Side-chain recognition between a minibinder and a DUF3224 protein

The target is a DUF3224 domain-containing protein, possibly represented here by a single domain. Its binding site combines a largely hydrophobic stretch of beta strands with loops that carry several acidic residues.

Target sequence: MGRGTTATGTFELTSFQPEAIDEAPGAALGRVVITKVFTGDLAGESTVHMSSVMDVEGAPAAYVAVERFTGELAGRKGSFVFLHCAPGTAGEELAIRVVAGTGTDELAGITGSLDITRTEDGGHTYVLDYILG

The starting binder, 63 residues long: QTLEEVFDSLNSEEKLLARLAYRNIKEKIAELKAKGKKYTEEDEAENVAQFRRVLAKMRAMHY

Predicted starting complex, target first:
Amino acid sequence: MGRGTTATGTFELTSFQPEAIDEAPGAALGRVVITKVFTGDLAGESTVHMSSVMDVEGAPAAYVAVERFTGELAGRKGSFVFLHCAPGTAGEELAIRVVAGTGTDELAGITGSLDITRTEDGGHTYVLDYILG
Amino acid sequence: QTLEEVFDSLNSEEKLLARLAYRNIKEKIAELKAKGKKYTEEDEAENVAQFRRVLAKMRAMHY
């Protein structure tokens, strides 16, 4: 039986690359690749593949994404995948979970959930609650 | 503050995120002028307010 553990820190976006946009009349759909660098209990990098929805004014409205992290979690080497579901713009609606079966090396068997927060200065903090199985 | 001034004040990431909304408003302005209508100070204020609503949603979104 695994124990729940909390990991905290910050991340920065290192690139934001729109790859496609479907601009048929109505709300636009987008595909974006984002890269990040994590600092703190997660130390490493990630790549995000996002499918996004813009509202009729062109504002972000919703997205889904998969994000592969590679590096260390509390000193354990490995990689794993986060799944994002953002059905709206409110932070409370965002759900990010570790995809079971995606952990490698010392992170094999990881499950968990991630909360992210944007600080007032534009920075990003995270809290990962995880279990190593 | 003009629409262009607001857009120009954004950093590069923000410009990418807001570019569709900015373009859509500029196309609206171009269509108004193509019909021979004057682009008034009230039109500008309304467009700036619209664009600021987009920016607020953009800034609230987390990735």

The binder meets this site with its second and third helices and its C-terminal tail. All structures and changes in binding described here come from computation, and none has been measured. Each mutant is built on and compared with the reference, the best design up to that point.

The first mutant, L16M, alters a helix 2 leucine that rests against target F16. The edit is predicted to make no real difference and is not kept. Methionine finds no steady partner, which suggests that the leucine contact brings little net benefit.

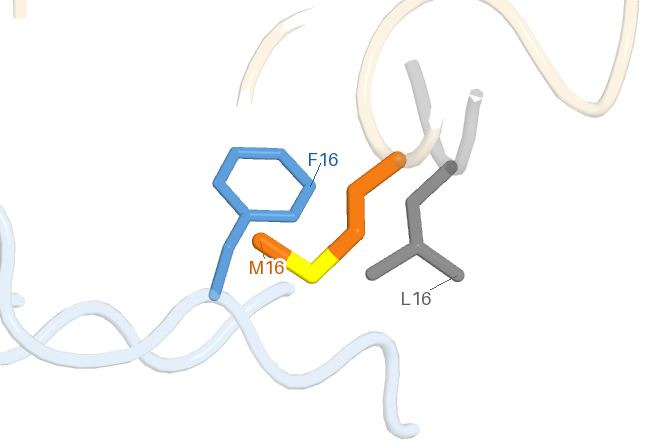
L16M beside target F16, with the old side chain in gray, the new one in orange and the target in blue. In every panel, a dashed line is a polar contact in that particular model; the discussion ignores those that don't recur across predictions.

H62G removes a tail histidine that lies against target I116, T117 and R118 and hydrogen bonds with target Y63 and the R118 backbone. It is computed to be unfavorable, so histidine stays. The mutant cannot be placed reliably on the target; lost packing and a more flexible tail are plausible causes.

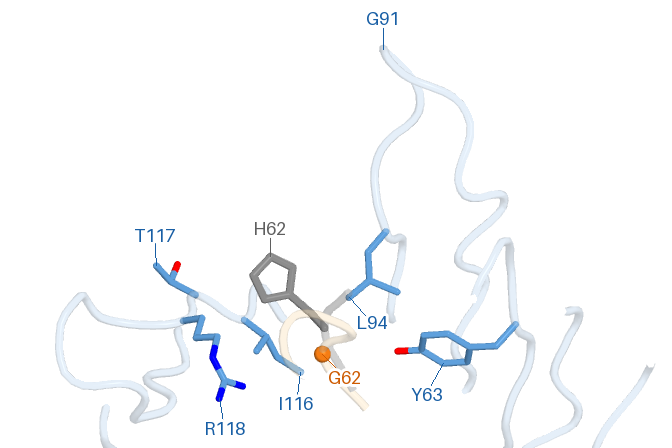
H62G with target Y63, L94, I116, T117 and R118.

L16S puts a small polar residue in place of the leucine on target F16. The edit is predicted to be helpful, and this mutant becomes the reference. Serine still touches the ring, so a short side chain may simply fit here more easily than leucine or methionine.

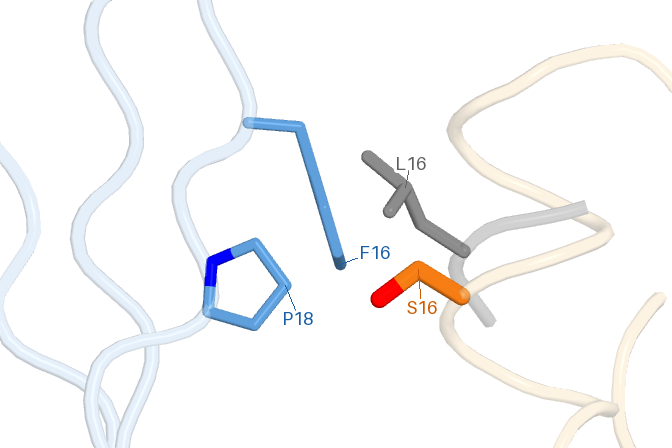
L16S near target F16 and P18.

Farther along helix 2, N24L replaces an asparagine that only grazes target V56, E57 and G58. This is computed to be favorable and is carried forward. Leucine settles against target E57, probably using the nonpolar stem that even a charged residue offers for packing.

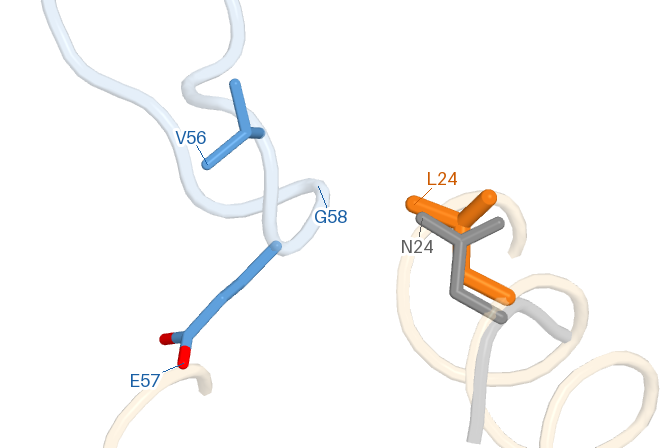
N24L beside target V56, E57 and G58.

S16G/M58F/H62K changes the serine on target F16, a helix 3 methionine on target P60, and the histidine held by target Y63, I116 and T117. Together the edits are predicted to be neutral, and the reference stands. Glycine loses its contact, phenylalanine spans target A59 and P60, and lysine reaches target G91, L94 and I116. Elsewhere, binder R59 gains a backbone hydrogen bond to target R118, while binder K57 loses its salt bridge to target D55. Gains and losses may cancel.

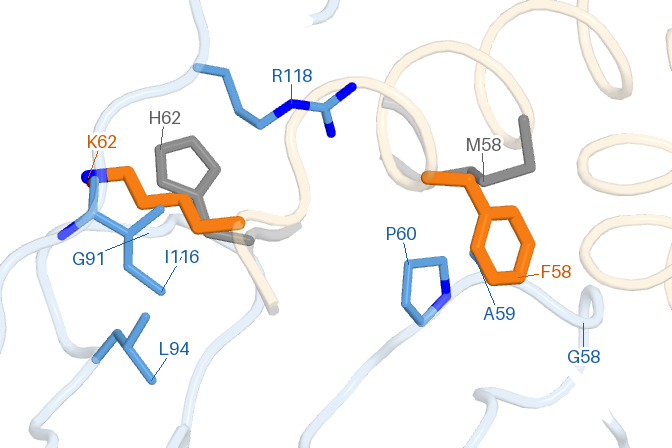
H62K and M58F with target A59, P60, G91, L94 and I116.

L24H exchanges the leucine lying on target E57 for histidine. The computed effect is unfavorable, and leucine is retained. Like asparagine before it, histidine only brushes the loop, suggesting that an aliphatic side chain suits this spot better than a polar one.

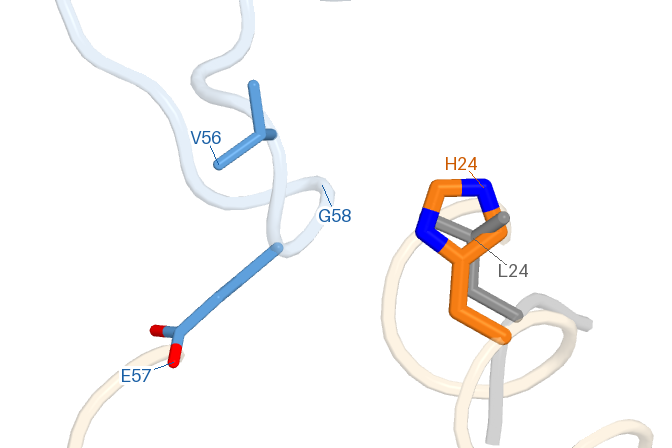
L24H beside target V56, E57 and G58.

In the tail, M61V shortens a methionine that touches target P60, A62, Y63 and T89. The edit is predicted to be harmful and is dropped. Valine no longer reaches target A62, and the binder's terminal Y63 loses touch with target L13. Methionine's length and flexibility may help seat the whole tail.

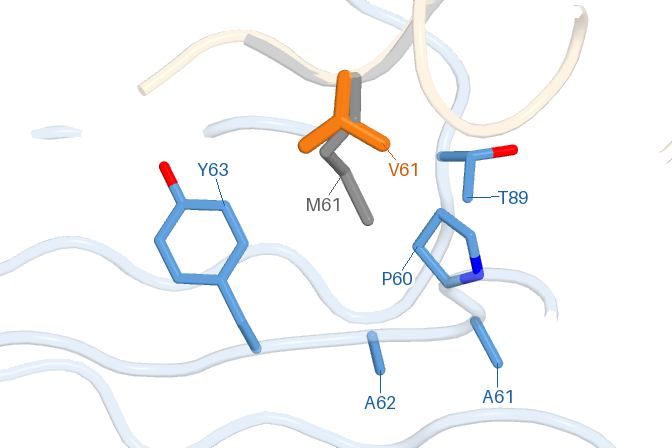
M61V among target P60, A62, Y63 and T89.

S16A/H62R/Y63F alters the serine on target F16, the histidine beside target I116 and T117, and the terminal tyrosine, which nestles among target L13, F16, I34, M50 and Y63. The combination is predicted to be harmless but no improvement, so it is not kept. Alanine adds a contact with target P18, and arginine lies along target L94, I116 and R118. Phenylalanine retains the tyrosine's neighbors and its backbone hydrogen bond to target K36, hinting that the ring matters more than the hydroxyl.

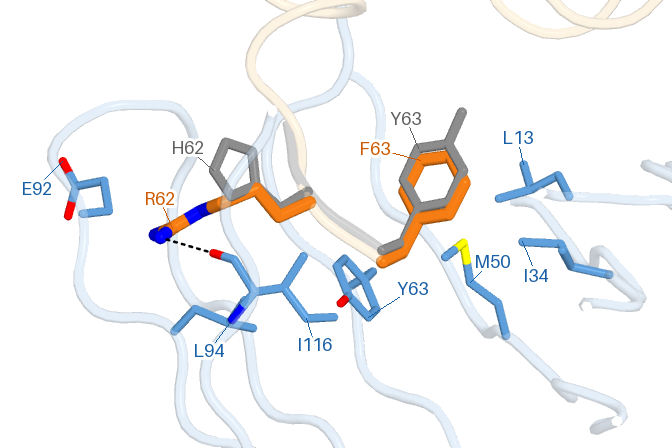
Y63F and H62R with target L13, I34, M50, Y63, L94 and I116.

M58V trims the helix 3 methionine that rests on target P60. Computed to be favorable, it enters the reference. Valine keeps the proline contact, while binder H62 loses a hydrogen bond to the backbone of target I116. A compact side chain may fit better, but the contacts alone do not explain the gain.

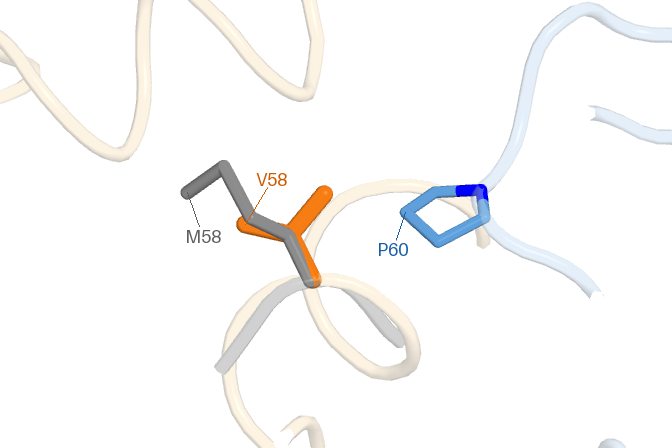
M58V against target P60.

E13V/H62K/Y63F replaces a helix 2 glutamate on target F16, the histidine along target I116 to R118, and the terminal tyrosine, which in this reference also hydrogen bonds to target R118. Predicted binding is about unchanged, and none of the edits is adopted. Valine stays on target F16, and lysine again reaches target G91, L94 and I116. Phenylalanine lacks the contacts with target M50, Y63 and R118, although binder M61 gains a backbone hydrogen bond to that arginine. The tail seems to trade one set of contacts for a comparable one.

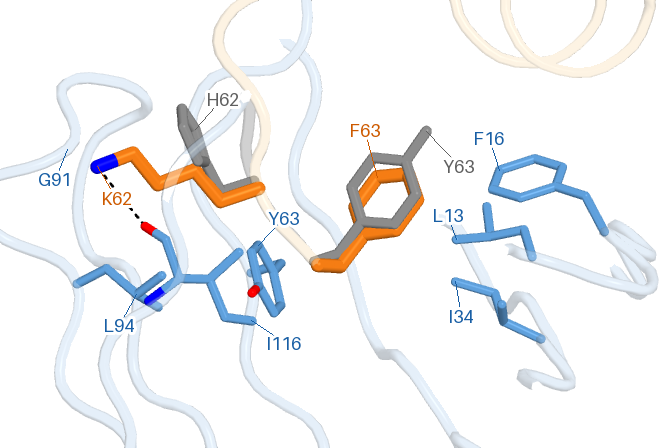
Y63F and H62K with target L13, F16, I34, G91, L94 and I116.

L17F/R23L/A60S changes a leucine on target F16, an arginine paired with target E23, and an alanine with no lasting partner. The net effect is computed to be neutral, leaving the reference as it is. Phenylalanine extends to target M50 and serine hydrogen bonds with the backbone of target T89 and G91, but the salt bridge disappears. Its loss may offset these additions, though the edits cannot be judged separately.

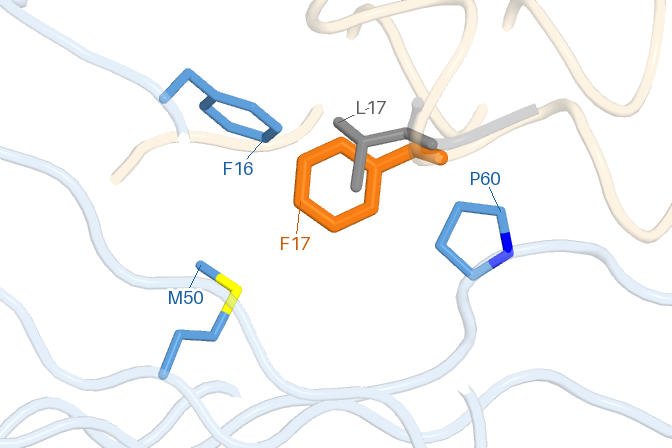
L17F with target F16, M50 and P60.

E13I/S16A/Y63F edits the glutamate and serine that both touch target F16, along with the tyrosine in the hydrophobic pocket. This set is predicted to be helpful, and all three edits pass into the reference. Isoleucine and alanine both lie on target F16, and phenylalanine keeps the pocket contacts while giving up the hydrogen bond to target R118. A less polar surface around target F16 is a likely reason, although this mutant does not single out any one edit.

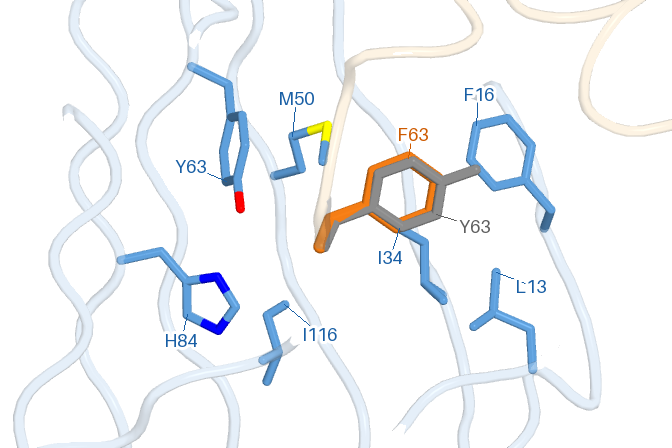
Y63F among target L13, F16, I34, M50 and Y63.

On helix 3, Q50Y enlarges a glutamine that scarcely reaches target E57. The change is computed to be unfavorable and is set aside. Yet tyrosine both leans on and hydrogen bonds to that glutamate, and further contacts appear with target G58 and T89. These contacts leave the result unexplained, a reminder that a busier interface need not be a better one.

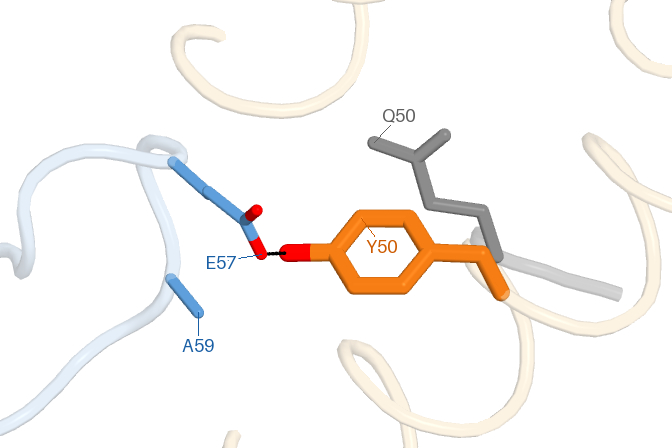
Q50Y near target E57 and A59.

A21L adds bulk to a helix 2 alanine that sits against target G58. The edit is predicted to be very harmful, and alanine remains. Leucine still touches the glycine, but binder L24 comes away from target E57. Because glycine allows a close approach to the target backbone, the larger side chain probably wedges helix and loop apart.

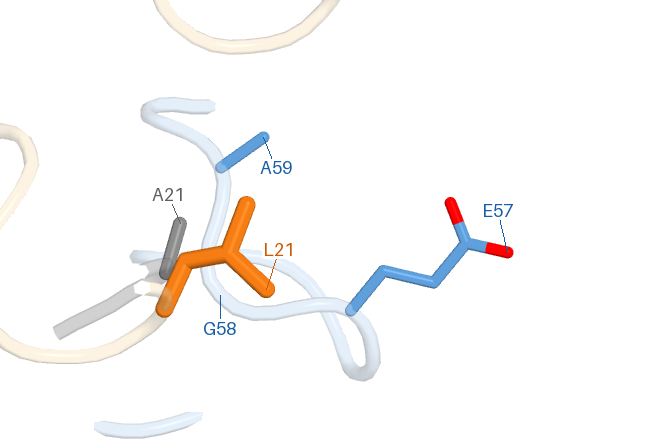
A21L beside target E57, G58 and A59.

L17E introduces a charge in place of a leucine on target F16. It is computed to be unfavorable and is not retained. Glutamate still meets the ring, and binder L24 loses target E57 while binder K57 and M61 pick up other contacts. The likely cost is that of drawing a carboxylate out of water onto a hydrophobic surface.

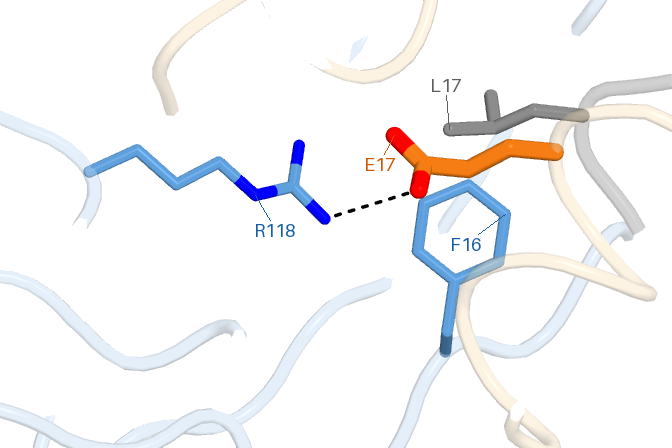
L17E with target F16 and R118.

A21K/K57F/M61V replaces the alanine on target G58, the lysine paired with target D55, and the methionine on target P60 and Y63. The predicted effect is strongly harmful, so the reference is unchanged. No dependable bound arrangement emerges from which to read new contacts. Crowding at binder position 21 and a shorter reach at 61 would agree with the single mutants, but each edit's share is unknown.

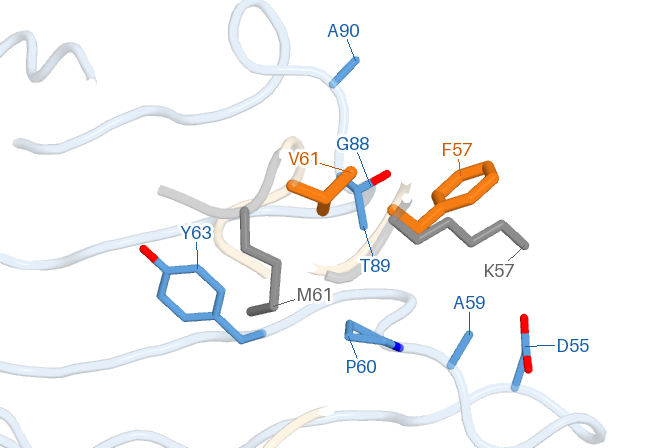
K57F and M61V laid onto the reference pose, near target D55, A59, P60, Y63 and T89.

F63Y restores the hydroxyl to the terminal ring, which sits among target L13, F16, I34, M50 and Y63. The edit is predicted to be harmless, with no gain, and phenylalanine stays. Tyrosine keeps the same neighbors and the backbone hydrogen bond to target K36. Since either ring serves, the benefit of E13I/S16A/Y63F probably comes from one or both of its helix 2 edits.

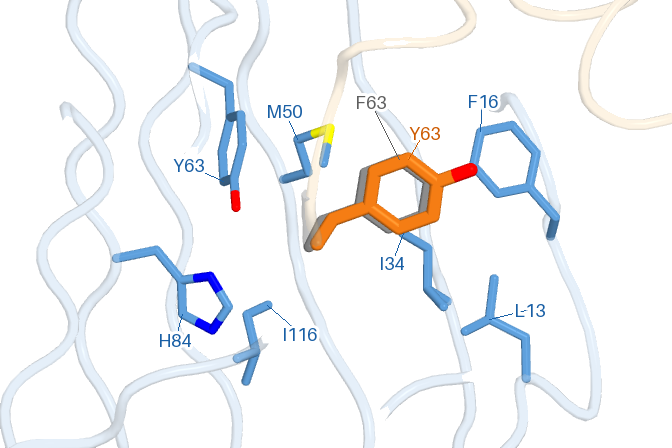
F63Y among target L13, F16, I34, M50 and Y63.

The best design overall is therefore E13I/L16A/N24L/M58V/Y63F relative to the start. Its predicted binding is far better than that of the starting binder, and its interface is modelled with confidence.

Final sequence: QTLEEVFDSLNSIEKALARLAYRLIKEKIAELKAKGKKYTEEDEAENVAQFRRVLAKVRAMHF

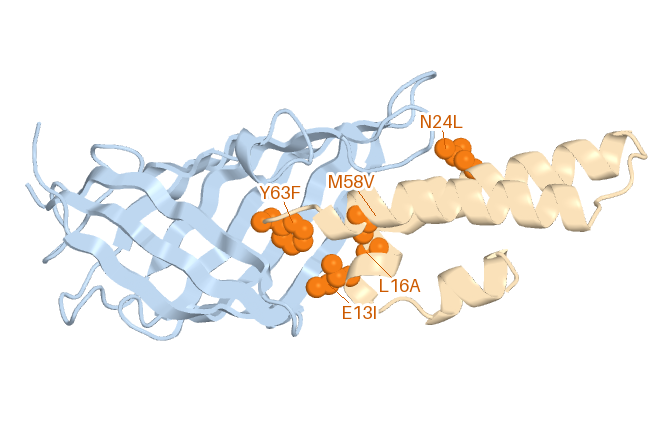
The final complex, with the target in pale blue, the binder in pale orange and the side chains that differ from the start as orange spheres.

Against this target, the predictions favor a nonpolar face on binder helix 2 around target F16, with isoleucine at 13, a small residue at 16 and leucine at 17. Toward the target loop containing E57 and G58, they favor alanine at binder position 21, leucine at 24 and a compact valine at 58 on target P60. Binder L20 and V54 also pack in this region, and binder R23 and K57 form salt bridges with target E23 and D55, though none of these four is tested alone.

In the binder's tail, the predictions favor methionine at 61, a substantial side chain such as histidine at 62, and either phenylalanine or tyrosine in the pocket at 63. Lysine and arginine at 62 appear tolerated alongside other edits. The binder features to avoid are bulk at 21 above all, followed by an acid at 17, asparagine or histidine at 24, tyrosine at 50, valine at 61 and glycine at 62.